A leucine on a loop of this acyl-CoA thioesterase offered a binder two things to hold: a greasy side chain and a backbone open to hydrogen bonding. The binder here was a nanobody (VHH). All structures and binding effects below were predicted by computation, and none should be taken as an experimental result.

Target sequence: MTYTTQRKVRFEHCDPAGIVFYPRYFEMINATVEDWFEEVVQSGFNQLVASGRSVPTVAIETQFHAPSRLGENLAFHLVPLHAGRTSLKLEITATSKEQNRLTCQVTVVLIDLTTGRPLPWPETMRQHFSRNDT

Starting nanobody: EVQLVESGGGLVQPGRSLTLSCAASGFTVSGSFMGWYRQAPGKQRELVALIWGRGWAYADSVKGRFTISRDNAKNSIYLQMNSLRPEDTALYYCAKGEYIFSGSDFMMRLYWGQGTQVTVSS

Predicted complex (target, then binder):
């Protein structure tokens, strides 16, 4: 199931020519991952930390396909690609005007904040990582 | 060398307040993942509060009563503990967290202070 949210390109995201400066996409990508955990997985980052867990990002791979301009609305699409025992790979794409602006793969790991060690994903979370294959 | 020195512990009556301090050296607290943990007699060490960047978080058992803060000029973090209860009795540790790869495993390396005792008793 594809999770989709909308994000407006604001002045703070842009260089002087009104084009999104690439690090600002990563702020929007991270916000999309956070919102997905809260709204879909029903385990938002505040809830995770309160229960002694975190979900740090350990890898990001991105291709930028086309520029985005001040005032555009970007649709960020998130799908789970692969769930390991303690890791999860997500694909995020951003589109506007029927055009793909970026494709990104993000890998996160579940960490026990008391021990510092990776944890297996509980089943209550794993059920949301399926692409209907399992 | 990472060093963390806790202070401010003591014996207090239930319902009272206490402020813990952690002075850090060998790194800058402003750029670090920092926290307070506690260990009661016979129990495992548990997370109390975290602070990083512009974010913070609390364990459910202390939410609304404890506040973590950071003073970058003094390179220190604090734990304001209000409405203390007997179950808050513990040795309180300041900690620095550092994400690392150990071989192929991603994990958080934790650096600990020696702790400061908080005892809440009538």
């Amino acid at each position: 199931m594809t999770y989709t949210t909308q994000r407006k390109v604001r002045f703070e995201h842009c260089d002087p020519a009104g084009i999104v400066f690439y690090p600002r996409y990563f702020e929007m990508i991270n916000a999309t991952v956070e919102d997905w955990f809260e709204e879909v997985v029903q385990s938002g980052f505040n809830q995770l930390v309160a229960s002694g867990r975190s979900v740090p990002t350990v890898a990001i791979e991105t291709q930028f396909h086309a520029p985005s301009r001040l005032g555009e609305n970007l649709a960020f699409h998130l799908v789970p690609l692969h769930a390991g025992r303690t890791s999860l790979k997500l694909e995020i794409t951003a589109t506007s005007k029927e055009q793909n602006r970026l494709t990104c793969q993000v890998t996160v790991v579940l960490i026990d904040l008391t021990t510092g060690r990776p944890l297996p994903w509980p089943e209550t979370m794993r059920q949301h990582f399926s692409r209907n294959d399992t | 060398e990472v060093q963390l020195v806790e202070s401010g512990g003591g014996l207090v009556q239930p319902g009272r307040s206490l402020t813990l301090s952690c002075a850090a050296s060998g790194f800058t607290v402003s750029g670090s993942f920092m926290g307070w943990y506690r260990q009661a007699p016979g129990k495992q060490r548990e997370l109390v509060a975290l602070i990083w960047g512009r974010g913070w978080a609390y364990a459910d058992s202390v939410k609304g009563r404890f506040t973590i803060s950071r003073d970058n000029a003094k390179n220190s973090i604090y734990l304001q503990m209000n409405s203390l209860r007997p179950e808050d009795t513990a040795l309180y540790y300041c900690a620095k967290g550092e994400y690392i790869f150990s071989g192929s495993d991603f994990m958080m390396r934790l650096y600990w202070g020696q702790g400061t005792q908080v005892t809440v008793s009538s």

Residues are numbered sequentially along each chain, without an antibody numbering scheme. The leucine, target Leu113, lay against binder Phe33 and Met108, and its backbone hydrogen-bonded to framework Tyr37. Met108 also paired backbone to backbone with target Gly116. Binder Tyr99 and Phe106, in CDR3, covered target Pro56, while Trp52 and Ala57, in CDR2, rested on target Val49. Each mutant was made from the best design so far, the incumbent, and compared with it.

## Leu110 to His

Changing binder Leu110 to His, in CDR3, was predicted to stabilize the complex, and the mutant became the incumbent. Leucine had leaned on target Thr115, whereas histidine hydrogen-bonded to the backbone of target Leu113. A compact polar ring may have suited this loop edge better than plain hydrocarbon.

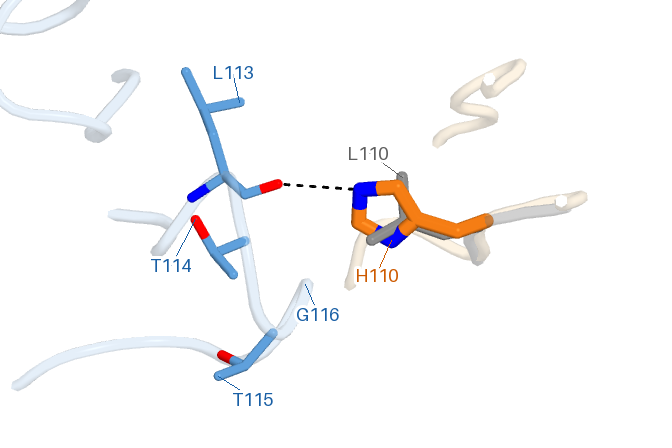
Leu110 to His, with the old side chain in gray, the new one in orange, and target Leu113, Thr114, Thr115 and Gly116 in blue. Each close-up shows one of several predicted models, with close polar atoms joined by dashes; the text counts only contacts that most of the models share.

## Tyr99 to Thr

The CDR3 mutant Tyr99 to Thr was predicted to bind far worse. Tyrosine had hydrogen-bonded to target Ser54 and lain against Pro56. No reliable binding arrangement emerged with threonine, which has a hydroxyl but probably lacked the reach to do either job.

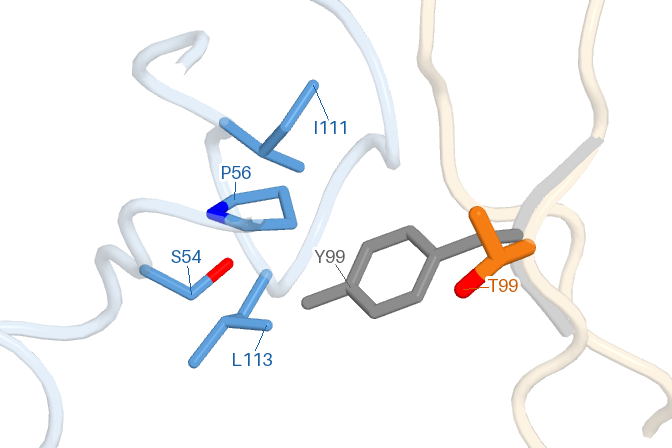
Tyr99 to Thr, laid onto the earlier design's pose, with target Ser54, Pro56, Ile111 and Leu113.

## His110 to Tyr

Taking binder His110 to Tyr was predicted to destabilize the complex. Tyrosine kept the hydrogen bond to the backbone of target Leu113 and added packing against that residue. However, binder Tyr37 lost its contact with target Thr114, and binder Met108 came off Leu113, suggesting that the larger ring displaced its neighbors.

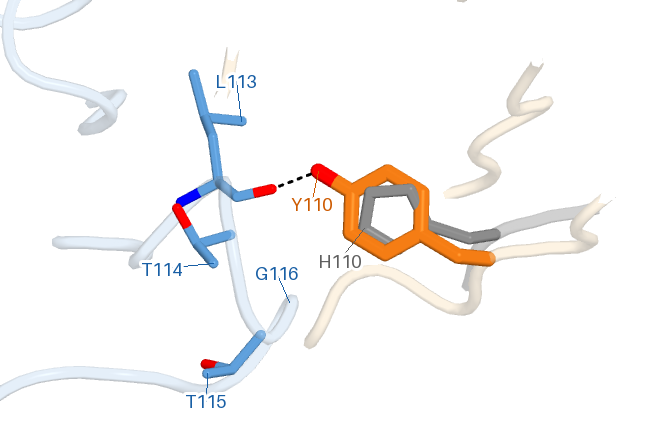
His110 to Tyr beside target Leu113, Thr114, Thr115 and Gly116.

## Phe106 to His

With Phe106 to His in CDR3, the nanobody was predicted to bind worse. Phenylalanine had covered target Pro56 and Val58; histidine instead lay against target Arg117 and hydrogen-bonded to it. Binder Phe101 took over the vacated patch and binder Met107 settled on target Ile111, but this rearrangement apparently fell short of the original nonpolar fit.

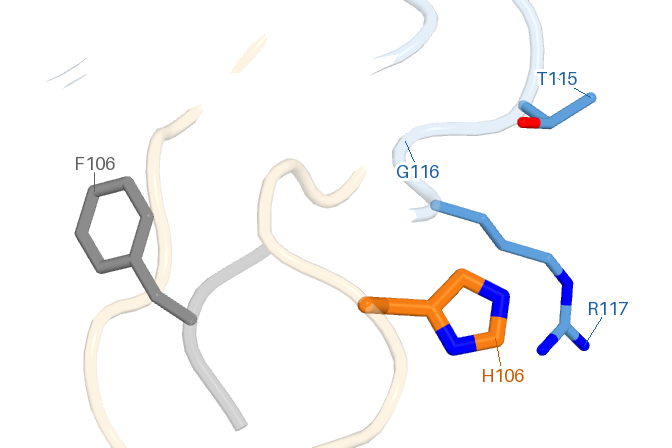
Phe106 to His, with the old binder laid onto the new pose, near target Thr115, Gly116 and Arg117.

## Tyr99 to Val

The binder substitution Tyr99 to Val was predicted to destabilize the complex severely. Where tyrosine had engaged target Ser54 and Pro56, the valine mutant could not be placed with any certainty. As with threonine, a short branched side chain seemed a poor stand-in for a long ring with a polar tip.

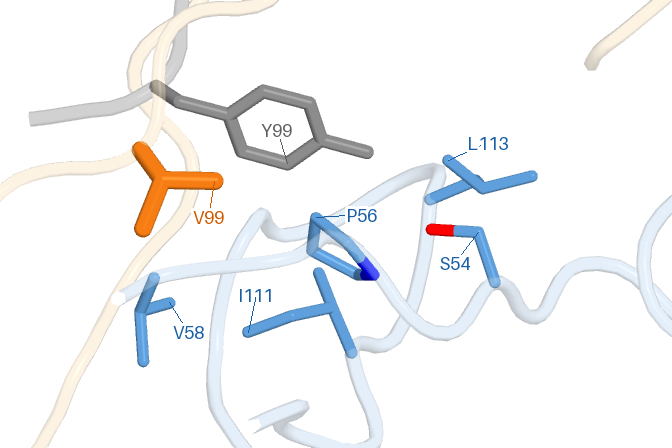
Tyr99 to Val with target Ser54, Pro56, Val58, Ile111 and Leu113.

## Met107 to Gly

A nanobody carrying Met107 to Gly in CDR3 was predicted to bind far worse. Methionine had only grazed target Ile111, Gly116, Arg117 and Pro118, yet the mutant had no dependable modelled position. Such light contacts did not explain the loss, though glycine may have loosened the loop between binder Phe106 and Met108.

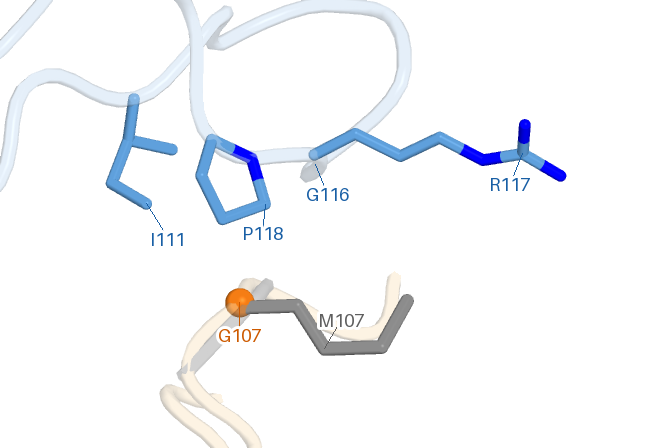
Met107 to Gly near target Ile111, Gly116, Arg117 and Pro118.

## Leu50 to Ile

Switching binder Leu50 to Ile, in CDR2, left predicted binding about the same, so the incumbent stayed. Leucine had brushed target Val49 and Leu113, while isoleucine sat more firmly against Leu113. The site appeared to accept either branching pattern at this size.

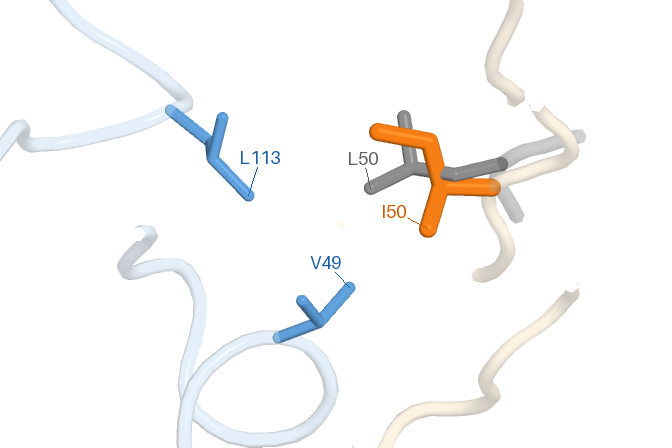
Leu50 to Ile with target Val49 and Leu113.

## Ala57 to Gly

Trimming binder Ala57 to Gly, in CDR2, was predicted to stabilize the complex, and it was carried forward with His110. Alanine had rested on target Val49, which glycine hardly reached. Meanwhile, binder Leu50 gained packing on Val49, and binder Tyr37 on target Leu113. Removing a methyl group may have let these neighbors settle closer.

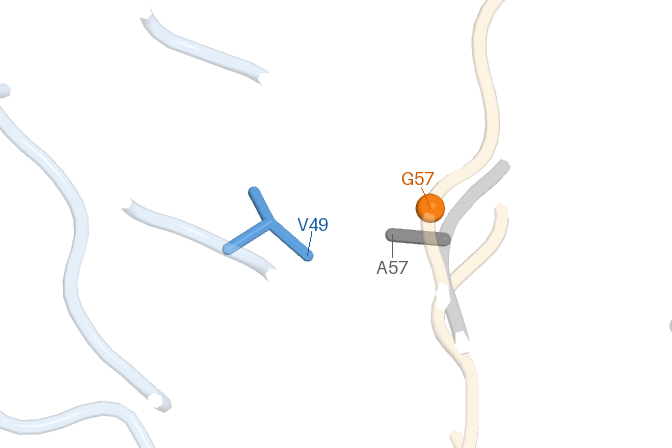
Ala57 to Gly beside target Val49.

## Phe106 to Trp

Enlarging binder Phe106 to Trp was predicted to destabilize the complex greatly. Tryptophan held on to target Val58 but traded Pro56 for Val109. Binder Asp105 picked up target Pro118, while binder Tyr37 lost target Thr114. The double ring was probably too bulky to sit as phenylalanine had, despite the nonpolar surroundings.

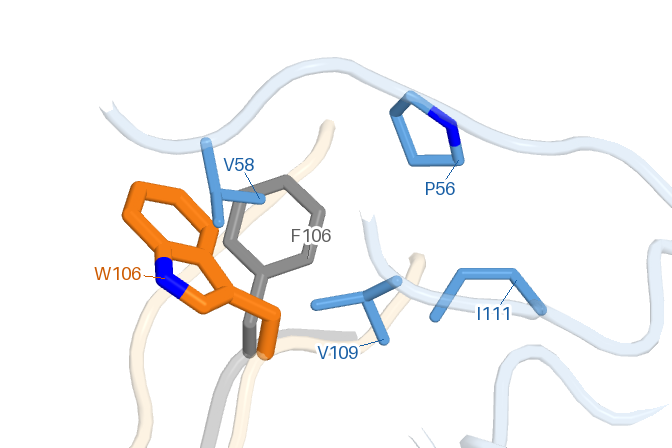
Phe106 to Trp with target Pro56, Val58, Val109 and Ile111.

## Met107 to Gly alongside Gly57

Made in the incumbent that now carried Gly57, the Met107 to Gly mutant was predicted to bind worse. Glycine kept faint contact with target Ile111 and Gly116 but no longer reached Arg117 or Pro118. Packing on Ile111 passed from binder Tyr99 to Phe106, consistent with methionine helping to hold CDR3 in shape.

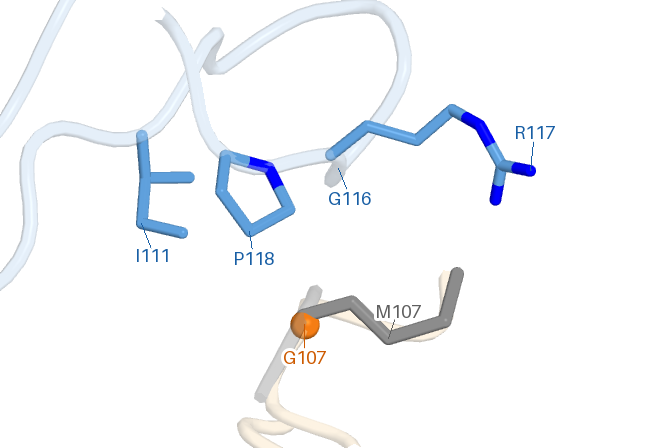
Met107 to Gly beside target Ile111, Gly116, Arg117 and Pro118.

## His110 to Lys

After the substitution His110 to Lys, the nanobody was predicted to bind far worse. In this incumbent, histidine both hydrogen-bonded to the backbone of target Leu113 and lay against Thr114. Lysine bonded to both backbones but gave up that packing, while binder Leu50 gained contact with Leu113. The contacts hardly explained so large a drop; confining a flexible, charged side chain may have been costly.

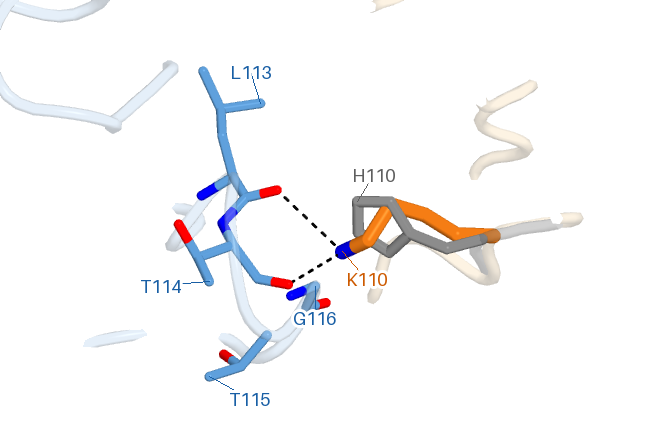
His110 to Lys with target Leu113, Thr114, Thr115 and Gly116.

## His110 to Leu

Returning binder His110 to Leu was predicted to destabilize the complex. Leucine went back to target Thr115, giving up the hydrogen bond to Leu113 and the packing on Thr114. Binder Tyr37 also lost Thr114, so histidine may have helped seat that framework residue against the target loop.

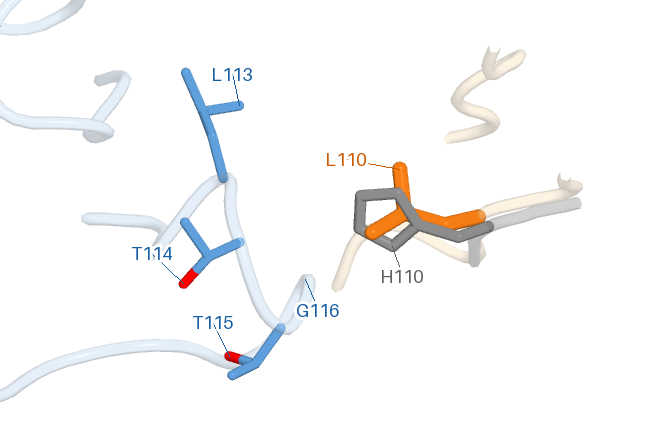
His110 to Leu near target Leu113, Thr114, Thr115 and Gly116.

## Gly55 to Arg

The CDR2 mutant Gly55 to Arg was predicted to bind better and became the incumbent. Glycine had made no consistent contact with the target. Arginine formed a salt bridge with target Glu34 and lay against Phe45, and binder Phe106 gained contact with target Ile111. A long side chain with a positive tip plausibly matched this pairing of an acid and an aromatic ring.

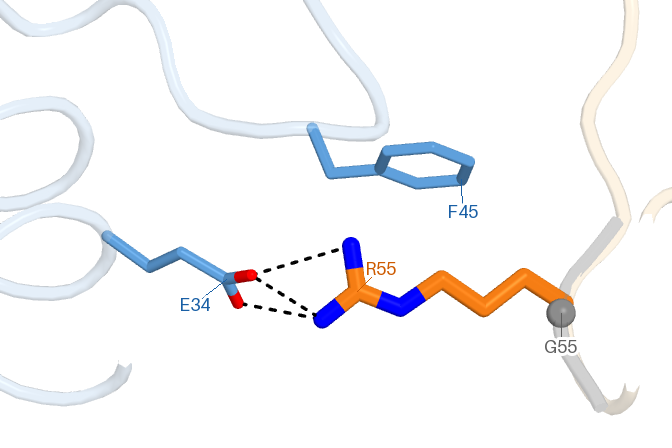
Gly55 to Arg with target Glu34 and Phe45.

## Tyr58 to Asp

Predicted stability was essentially unchanged by Tyr58 to Asp in CDR2, and the substitution was not kept. Both side chains merely skimmed target Val49 and Ala50. Binder Asp60 gained packing and a backbone-to-backbone hydrogen bond with Ala50, while binder Phe106 lost target Ile111, changes that may have cancelled out.

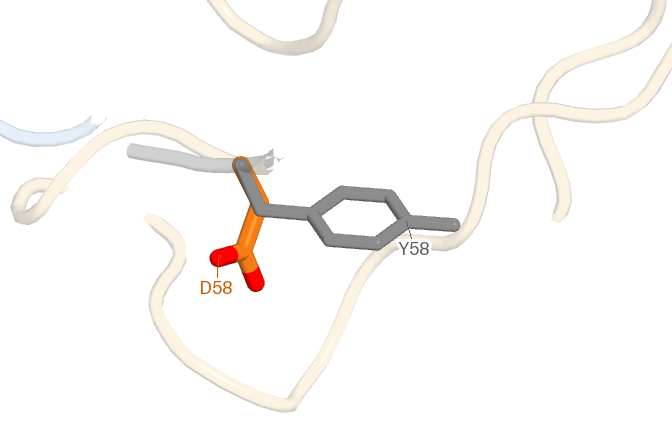
Tyr58 to Asp, with no target residue near enough to be drawn.

## Leu50 to Tyr

Changing binder Leu50 to Tyr was predicted to destabilize the complex. Both residues rested against target Val49, so the contacts offered no explanation. Since isoleucine had been tolerated earlier, tyrosine's extra bulk or its hydroxyl may have been the difficulty.

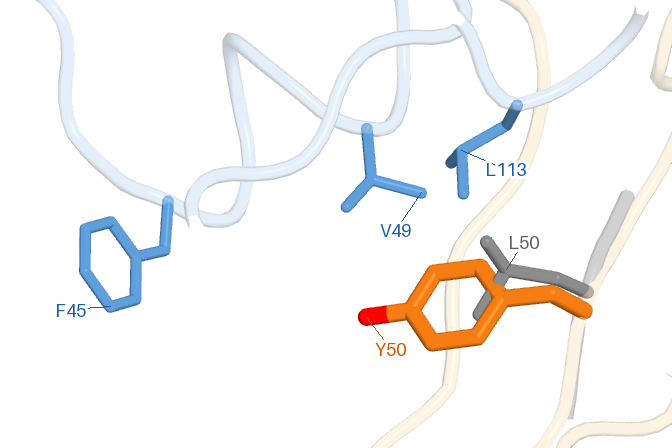
Leu50 to Tyr with target Phe45, Val49 and Leu113.

## The resulting design

The best design overall combined Leu110 to His, Ala57 to Gly and Gly55 to Arg. It was predicted to bind far better than the starting nanobody, with a confidently modelled interface.

Final sequence: EVQLVESGGGLVQPGRSLTLSCAASGFTVSGSFMGWYRQAPGKQRELVALIWGRRWGYADSVKGRFTISRDNAKNSIYLQMNSLRPEDTALYYCAKGEYIFSGSDFMMRHYWGQGTQVTVSS

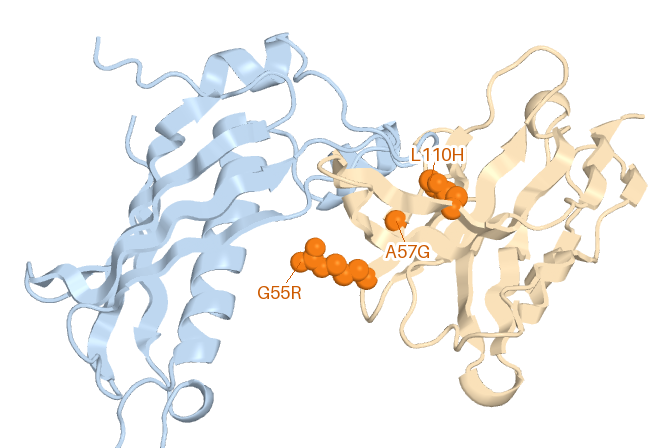
The whole final complex, with the target in pale blue, the binder in pale orange and the side chains that differ from the start as orange spheres.

The predictions favored a binder that held target Leu113 by both side chain and backbone. Binder Phe33, Tyr37, Leu47 and Met108 surrounded it, Tyr37 and His110 hydrogen-bonded to its backbone, and Met108 paired with target Gly116. At binder position 110, histidine outdid leucine, tyrosine and lysine, so a hydrogen bond alone seemed insufficient.

Over target Pro56, Val58 and Ile111, the models preferred particular aromatic rings: binder Tyr99, long enough to reach target Ser54, and Phe106, nonpolar and moderate in size. In CDR2, they favored arginine at 55 for target Glu34 and Phe45, glycine at 57 beside target Val49, and a medium aliphatic side chain at 50. The binder choices they argued against were short branched residues at 99, a polar or oversized ring at 106, tyrosine at 50, and glycine at 107, even though methionine there scarcely met the target.